Biochemist: The target is bacterial GMP synthase (glutamine-hydrolyzing): MSGSAGSPGPILVLNSVIWDPEYDPCDPLWDVGGWFRKVFEGSGAILEIRQTQTDLPASLDGYSALVLTGSPAGAYDPDPWIEELKDTVREAADRQLPTLGVCFGSQLIAQALGGKVEINPNGWEIGNCEVELTPEGVQDPLFHGYSHSICVMESHQDYISSLPRDAVLLATNSHTQIQAFGIGNYLRAIQFHPEMGPEHLQFILPPRRERILRCIGLDINDLLPNLYPTPGSGNIFQNFYNNFVAH

The starting design is a 93-residue minibinder: SRRLRRKVDRYVRLIEEYLKRHPNLSPEDRSYPDREADQLHGLLGMLEVLEAKIELLEEEGIDEDDPSDEETRRKIAEAEARAYAEVRERRRQ

Backbone model:
């Protein structure tokens, strides 16, 4: 069967989230890999989910794409696992392997390829936000089917303060200038979370309530009831598969 | 099993490197509000889970390095779920 012989290998999803045990593993939302299985559901994608910190593969041989999840870590941290992840991103870029980074993953890509990541002087961006596509973003295959403005879920303290040299800005907003970028026809990075809805922030944020209140003066008990769904934002993952991996 | 013990060693190294960069944190510090404390306690929690999982698998004589059949894979998953439950219960106190 020619389709079988031409089918892409699995997408490597590197999960960089380590939950504190206060988070209940019996809650289905504990499984970050499951968030990505859901947004790729109905595509032809086969996912191989691995924990970045402890289960990074020795090479990218046999994978059709690389996907990086979010993490509470800073991309600028000198931890050995972060340096190893940057090396994996550089291997992917050298191969021009289709690559998508989300939140921390976008920041890690930027840091690995010559950009810069810092703590955002505008503070945390969290909850329902809008991002605006640039003219290049409107034309980009990642954003097929979207209008000029996309309602998204955000949850980040750090931001990309400068892009890698070859990057093209694809999305922006007033809080955080770099919301998405691309390099060539193979690498895309997004600051926002199309894999999340209100239920994900309702899972993530309560154990962090005191820090959020102290750092930015926001009581998540005021935020969480006002979150609303972002239907269709997850189609970005379908576009990634269809237009970057399976084409 | 050898793979699990390598994971334990990996987490020990991650914790040691993290503490070197954050000399004001300690493993006994239970302050949640700091980003750095969150990271440390996540790493410590996963180390506890791995150690509990190793103990449970050793009691059953199961080698996670060769999950060749469905029953073995199921028992490995059960040991993991039990390990998480044990650690989460301890940390609630």
């Amino acid at each position: 069967m020619s389709g079988s012989a031409g089918s892409p290998g699995p997408i490597l999803v590197l999960n960089s989230v380590i939950w504190d045990p206060e988070y209940d593993p019996c809650d289905p939302l504990w499984d970050v890999g499951g968030w990505f299985r859901k947004v790729f559901e109905g595509s032809g994608a086969i996912l191989e989910i691995r924990q970045t910190q402890t289960d990074l593969p020795a090479s990218l041989d046999g994978y059709s794409a690389l996907v990086l999840t979010g993490s509470p870590a800073g991309a600028y941290d000198p931890d050995p696992w972060i340096e190893e992840l940057k090396d994996t991103v550089r291997e992917a870029a050298d191969r021009q392997l289709p690559t998508l980074g989300v939140c921390f993953g976008s920041q890690l890509i930027a840091q690995a390829l010559g950009g810069k990541v810092e703590i955002n002087p505008n503070g945390w961006e969290i909850g329902n936000c809008e991002v605006e596509l640039t003219p290049e973003g409107v034309q980009d295959p990642l954003f097929h089917g979207y209008s000029h403005s996309i309602c998204v879920m955000e949850s980040h303290q750090d931001y990309i303060s400068s892009l890698p040299r070859d990057a093209v800005l694809l999305a922006t907003n007033s809080h955080t200038q770099i919301q998405a970028f691309g390099i060539g026809n193979y690498l895309r990075a997004i600051q926002f979370h199309p894999e999340m809805g209100p239920e994900h922030l309702q899972f993530i944020l309560p154990p962090r309530r005191e820090r959020i209140l102290r750092c930015i003066g926001l009581d998540i008990n005021d935020l969480l009831p006002n979150l609303y769904p972002t239907p269709g934002s997850g189609n970005i993952f379908q576009n990634f598969y269809n237009n970057f991996v399976a084409h | 099993s050898r793979r699990l013990r390598r994971k334990v060693d990996r987490y020990v190294r991650l914790i040691e490197e993290y503490l070197k960069r954050h000399p004001n944190l300690s493993p006994e510090d239970r302050s949640y509000p700091d980003r750095e404390a969150d990271q440390l306690h996540g790493l410590l929690g996963m180390l506890e889970v791995l150690e509990a999982k190793i103990e449970l698998l050793e009691e059953e004589g199961i080698d996670e390095d060769d999950p060749s059949d469905e029953e073995t894979r199921r028992k490995i998953a059960e040991a993991e779920a039990r390990a998480y439950a044990e650690v989460r219960e301890r940390r609630r106190q």

Where does it sit?

Structural biologist: Its three helices meet a loop-rich surface that includes the target's I18 to P25, Q51 to T54, Y76 to W81, and R208 to R214. The structures and effects I describe all come from comparing computer predictions, and none is measured.

Biochemist: Is there any binding benefit from E17->F?

Structural biologist: No predicted benefit, no harm. In helix 1, glutamate touches target P80, while phenylalanine also covers P78 and D79. Binder Y18 gains a hydrogen bond to target D79, but binder R21 loses its salt bridge there, so the changes may cancel.

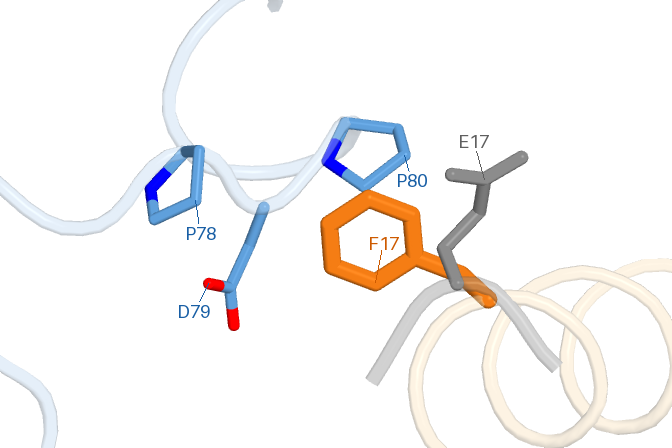
E17->F beside target P78, D79 and P80, with the old side chain gray, the new one orange and target residues blue. Only one of the repeated predictions is pictured each time, with dashes for its possible hydrogen bonds; the description keeps to bonds found in a majority of the models.

Biochemist: Does R21->L reduce the binder's affinity?

Structural biologist: No, predicted affinity seems steady. Leucine keeps this helix 1 position against target P78 and D79 without the salt bridge to D79, suggesting that the charge is dispensable.

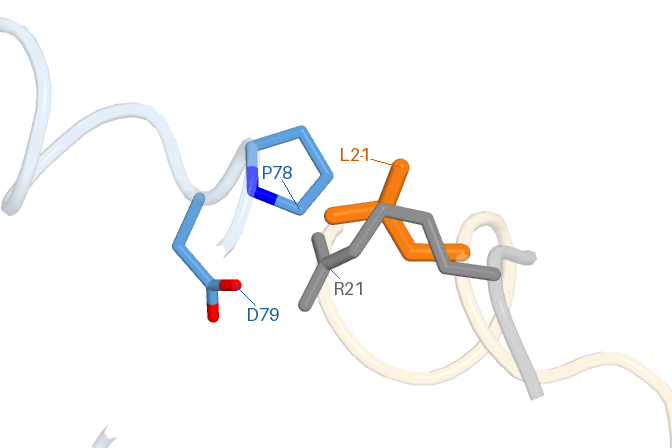
R21->L beside target P78 and D79.

Biochemist: If the design acquires R21->Y, which direction does binding move?

Structural biologist: Sharply upward, by prediction. Tyrosine gives up target D79 and lies against P78 and P80, while binder H22 gains a hydrogen bond to D79. Aromatic faces suit proline rings, which may explain a gain that leucine misses. This variant becomes the parent, the design that subsequent substitutions build on.

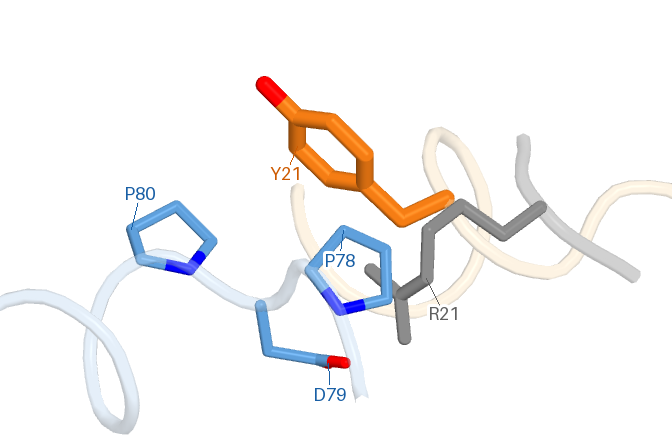
R21->Y with target P78, D79 and P80.

Biochemist: Will Y84->G let the binder engage more strongly?

Structural biologist: No, far less strongly in the model. The helix 3 tyrosine rests against target P25 and W30, whereas glycine holds no lasting contact. Removing the ring probably uncovers that nonpolar patch, and glycine may also loosen the helix.

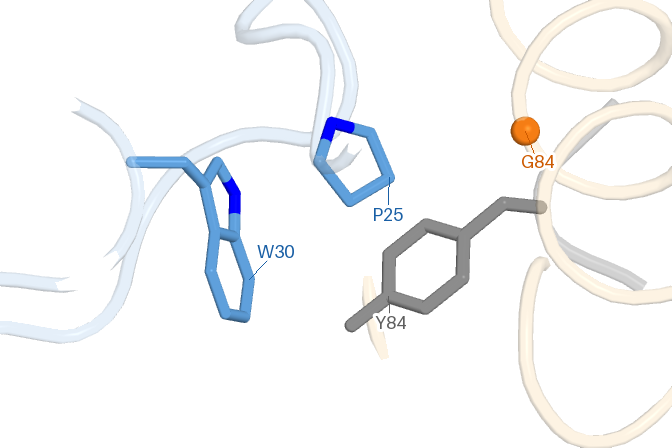
Y84->G with target P25 and W30.

Biochemist: Any benefit from L14->R?

Structural biologist: Neither benefit nor harm is predicted. Arginine keeps leucine's contacts from helix 1 to target Q53 and W81, adding a hydrogen bond to the Q53 backbone and a salt bridge with target E84. The cost of taking a charge out of water may offset those additions.

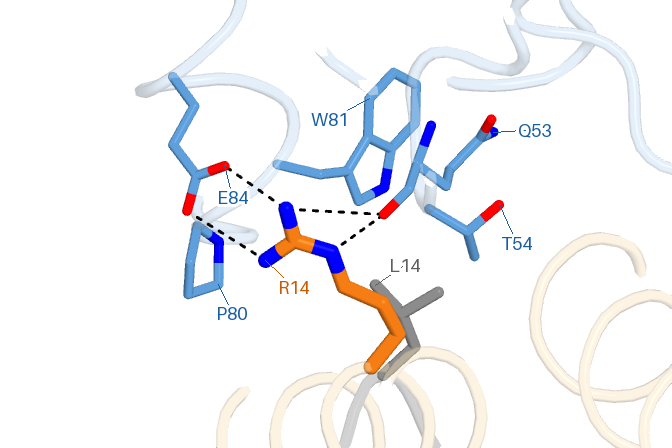
L14->R among target Q53, T54, P80, W81 and E84.

Biochemist: Does V49->R reduce affinity?

Structural biologist: Yes, computed affinity decreases. The helix 2 valine touches target P21, but arginine meets P25 instead, and binder V87 also loses contact with target P21. A long, charged side chain seems to fit this spot less well.

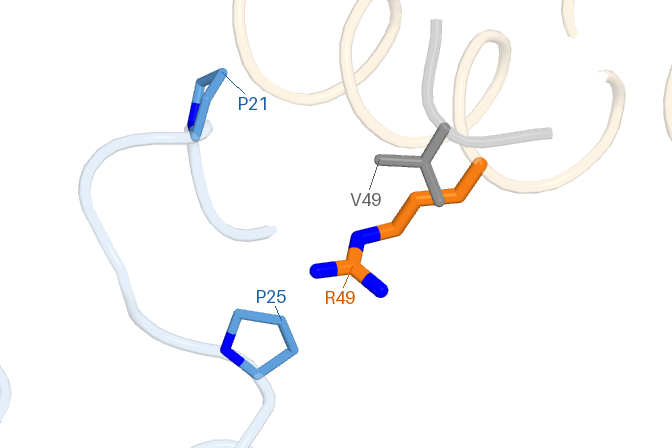
V49->R near target P21 and P25.

Biochemist: Suppose the parent acquires Y11->L. Where does binding go?

Structural biologist: Steeply downward, the model suggests. From helix 1, tyrosine hydrogen-bonds to target Q51 and leans on T54. Leucine only grazes T54, so hydrophobicity alone apparently cannot replace the ring and hydroxyl.

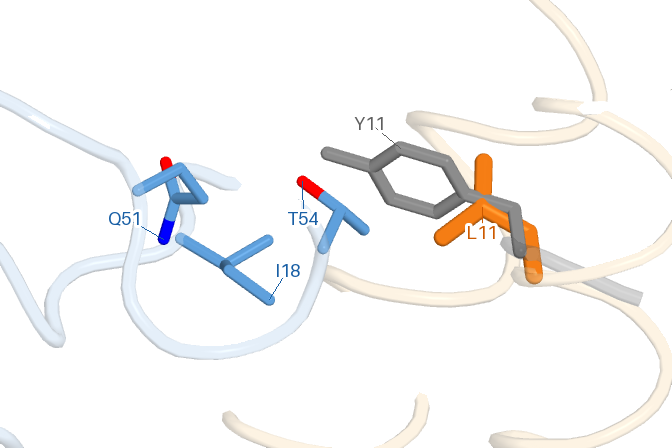
Y11->L with target I18, Q51 and T54.

Biochemist: Will E17->L strengthen engagement?

Structural biologist: No, it is expected to weaken. Both side chains touch target P80, so a greasier residue buys no new partner. Binder L14 also loses contact with target W81, which may contribute.

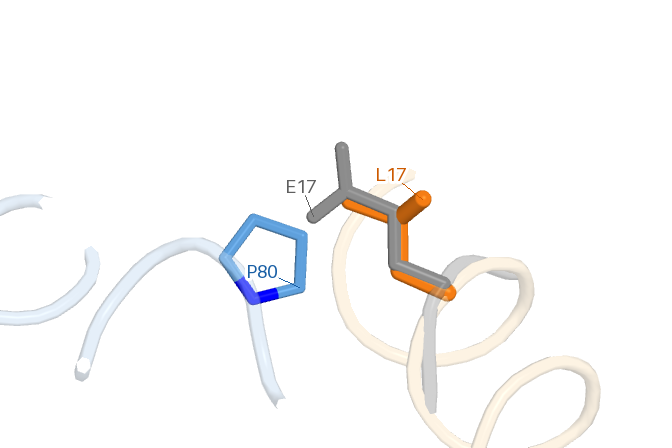
E17->L beside target P80.

Biochemist: Does Y11->K bring any binding benefit?

Structural biologist: None. It's a large predicted liability. Lysine merely brushes target Q51, losing the hydrogen bond and the packing against T54. Together with the leucine variant, this suggests a need for a rigid ring that positions a polar tip.

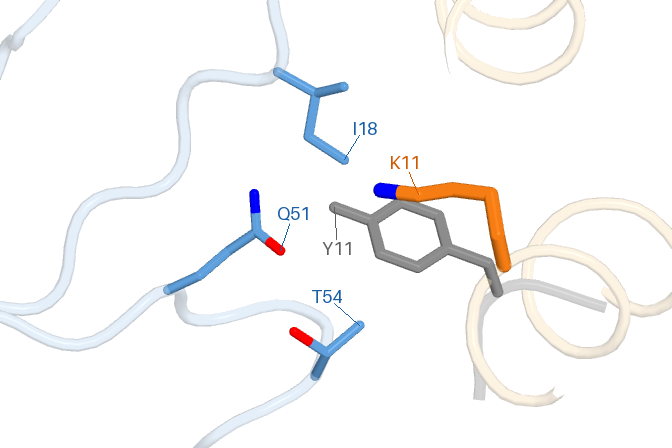
Y11->K with target I18, Q51 and T54.

Biochemist: Does E17->Y lower affinity?

Structural biologist: Yes, modelled affinity falls. Tyrosine loses glutamate's contact with target P80 and finds no stable replacement. Phenylalanine is tolerated in the R21 background, so perhaps binder Y21 now takes the surface a ring here would use.

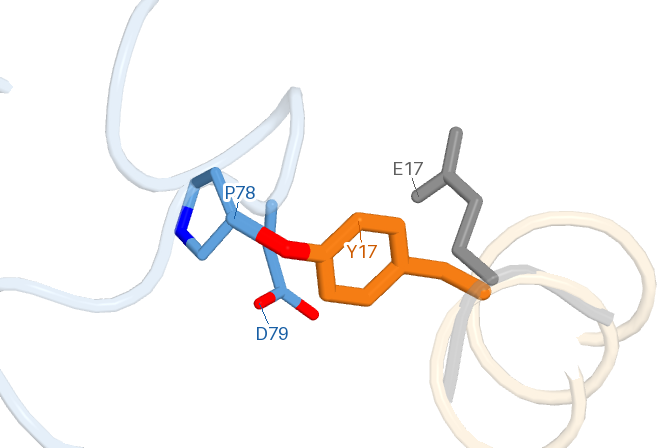
E17->Y near target P78 and D79, with the old binder laid onto the new pose.

Biochemist: With D38->E in the parent, which way would binding move?

Structural biologist: Upward, according to the prediction. Both acids form salt bridges from helix 2 to target R208 and R211, but glutamate shifts its packing from R211 to R208. Its extra methylene may give a more comfortable reach. Binder R88 also gains hydrogen bonds to the target backbone. This variant is the new parent.

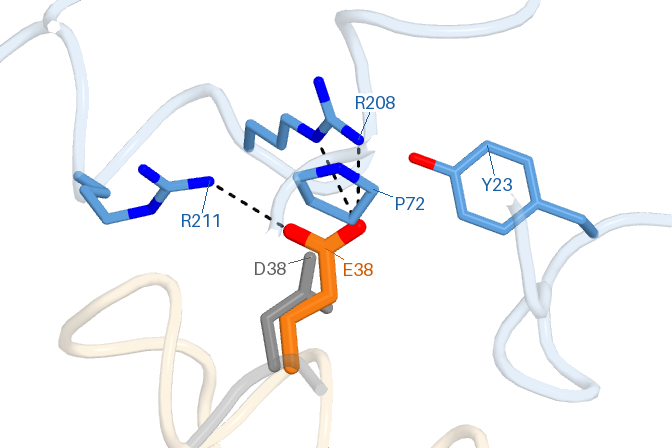
D38->E among target Y23, P72, R208 and R211.

Biochemist: Will R88->M let it engage more strongly?

Structural biologist: No, predicted engagement is much weaker. The helix 3 arginine forms a salt bridge with target D24 and hydrogen-bonds to the backbone of P21 and E22. Methionine lies against target D24 and P25 but cannot supply those polar interactions, which probably explains the drop.

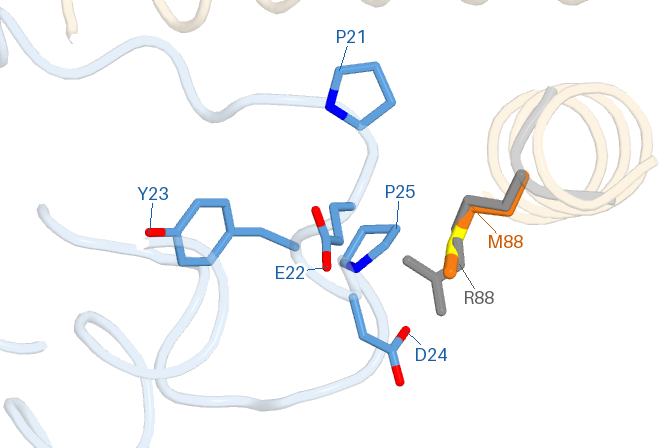
R88->M along target P21 through P25.

Biochemist: Any gain from Y32->R?

Structural biologist: No computed gain or loss. This loop tyrosine touches and hydrogen-bonds to target D20, while arginine has no settled partner. New contacts from binder P33 and R35 to target R214 and R211, respectively, may compensate.

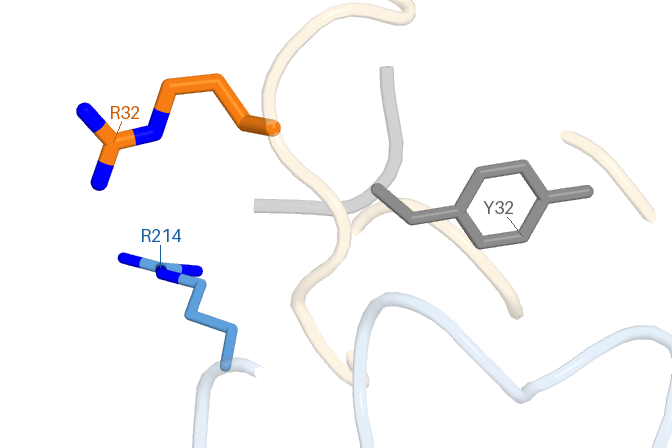
Y32->R near target R214, with the old binder laid onto the new pose.

Biochemist: Does E17->R reduce affinity?

Structural biologist: Yes, it is predicted to drop. Arginine touches target P80 just as glutamate does, and the contacts don't explain the difference.

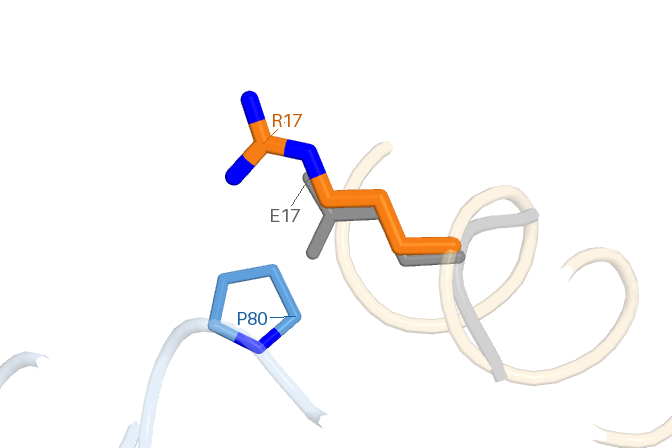
E17->R beside target P80.

Biochemist: If the parent takes on L43->Y, where does binding head?

Structural biologist: Upward in the model. Leucine in helix 2 hardly reaches target I18, whereas tyrosine settles against it and hydrogen-bonds to target W81. Binder Y11 also gains contact with target I18. The larger side chain plausibly fills spare room while finding a partner for its hydroxyl. This variant becomes the parent.

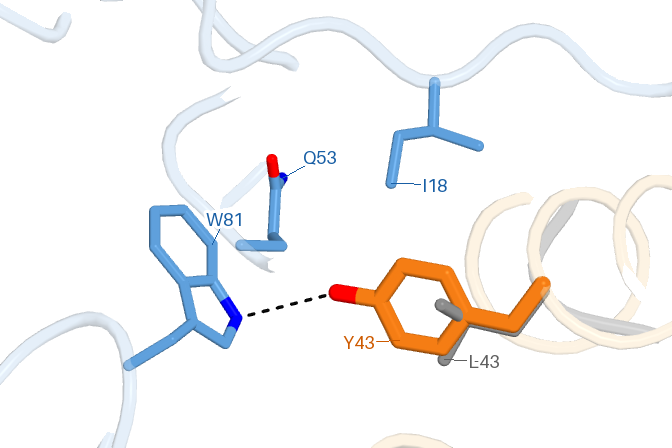
L43->Y with target I18, Q53 and W81.

Biochemist: Will D34->Q make the binder hold more strongly?

Structural biologist: No, much less strongly, by prediction. The loop aspartate only skims target R211 and R214, and glutamine skims R211, so direct contacts hardly explain such a loss. Aspartate might attract those arginines at a distance or help shape the binder's loop.

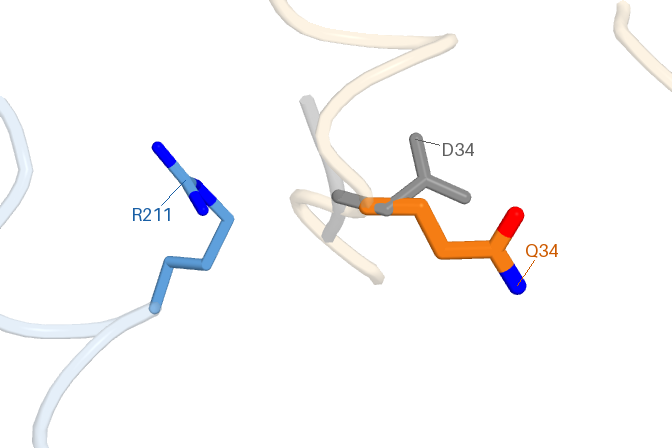
D34->Q near target R211.

Biochemist: Is there a binding benefit from Y32->F?

Structural biologist: No benefit or harm is expected. Phenylalanine leaves target D20 and sits at the fringe of R211 and R214, while binder Q39 gains a hydrogen bond to the backbone of target I18. As with arginine here, the bond to D20 appears replaceable.

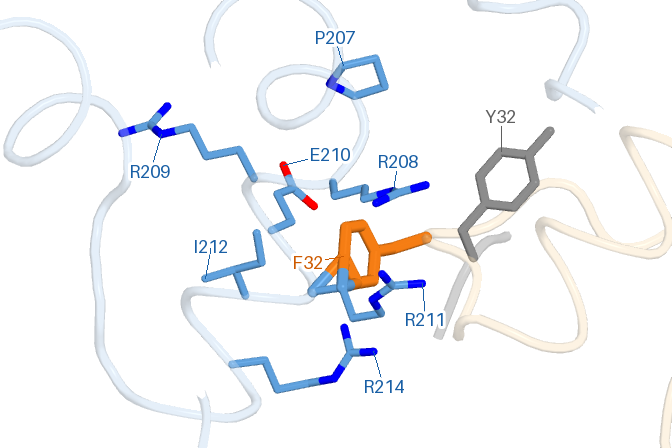
Y32->F near target P207 through I212 and R214.

Biochemist: Which design ranks best overall?

Structural biologist: The R21->Y/D38->E/L43->Y variant, which has a confidently modelled interface and far better predicted binding than the start: SRRLRRKVDRYVRLIEEYLKYHPNLSPEDRSYPDREAEQLHGYLGMLEVLEAKIELLEEEGIDEDDPSDEETRRKIAEAEARAYAEVRERRRQ

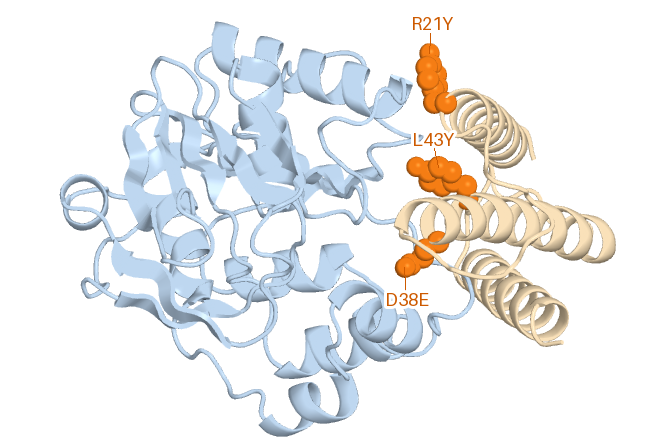
The whole final complex, with the target pale blue, the binder pale orange and the R21->Y/D38->E/L43->Y side chains as orange spheres.

Biochemist: So what does this target want from a binder?

Structural biologist: The predictions favor tyrosines on its nonpolar patches: binder Y21 against target P78 and P80, and binder Y84 against target P25 and W30. Two others combine packing with a hydrogen bond, binder Y11 to target Q51 and binder Y43 to target W81.

They also favor complementary charges, with binder E38 meeting target R208 and R211, binder D34 near the same basic patch, and binder R88 holding target D24 and the nearby backbone. Binder positions 14 and 32 tolerate the substitutions tried.

They argue against removing the rings at binder positions 11 and 84, neutralizing 34 or 88, putting arginine at 49, or replacing E17 once Y21 is present.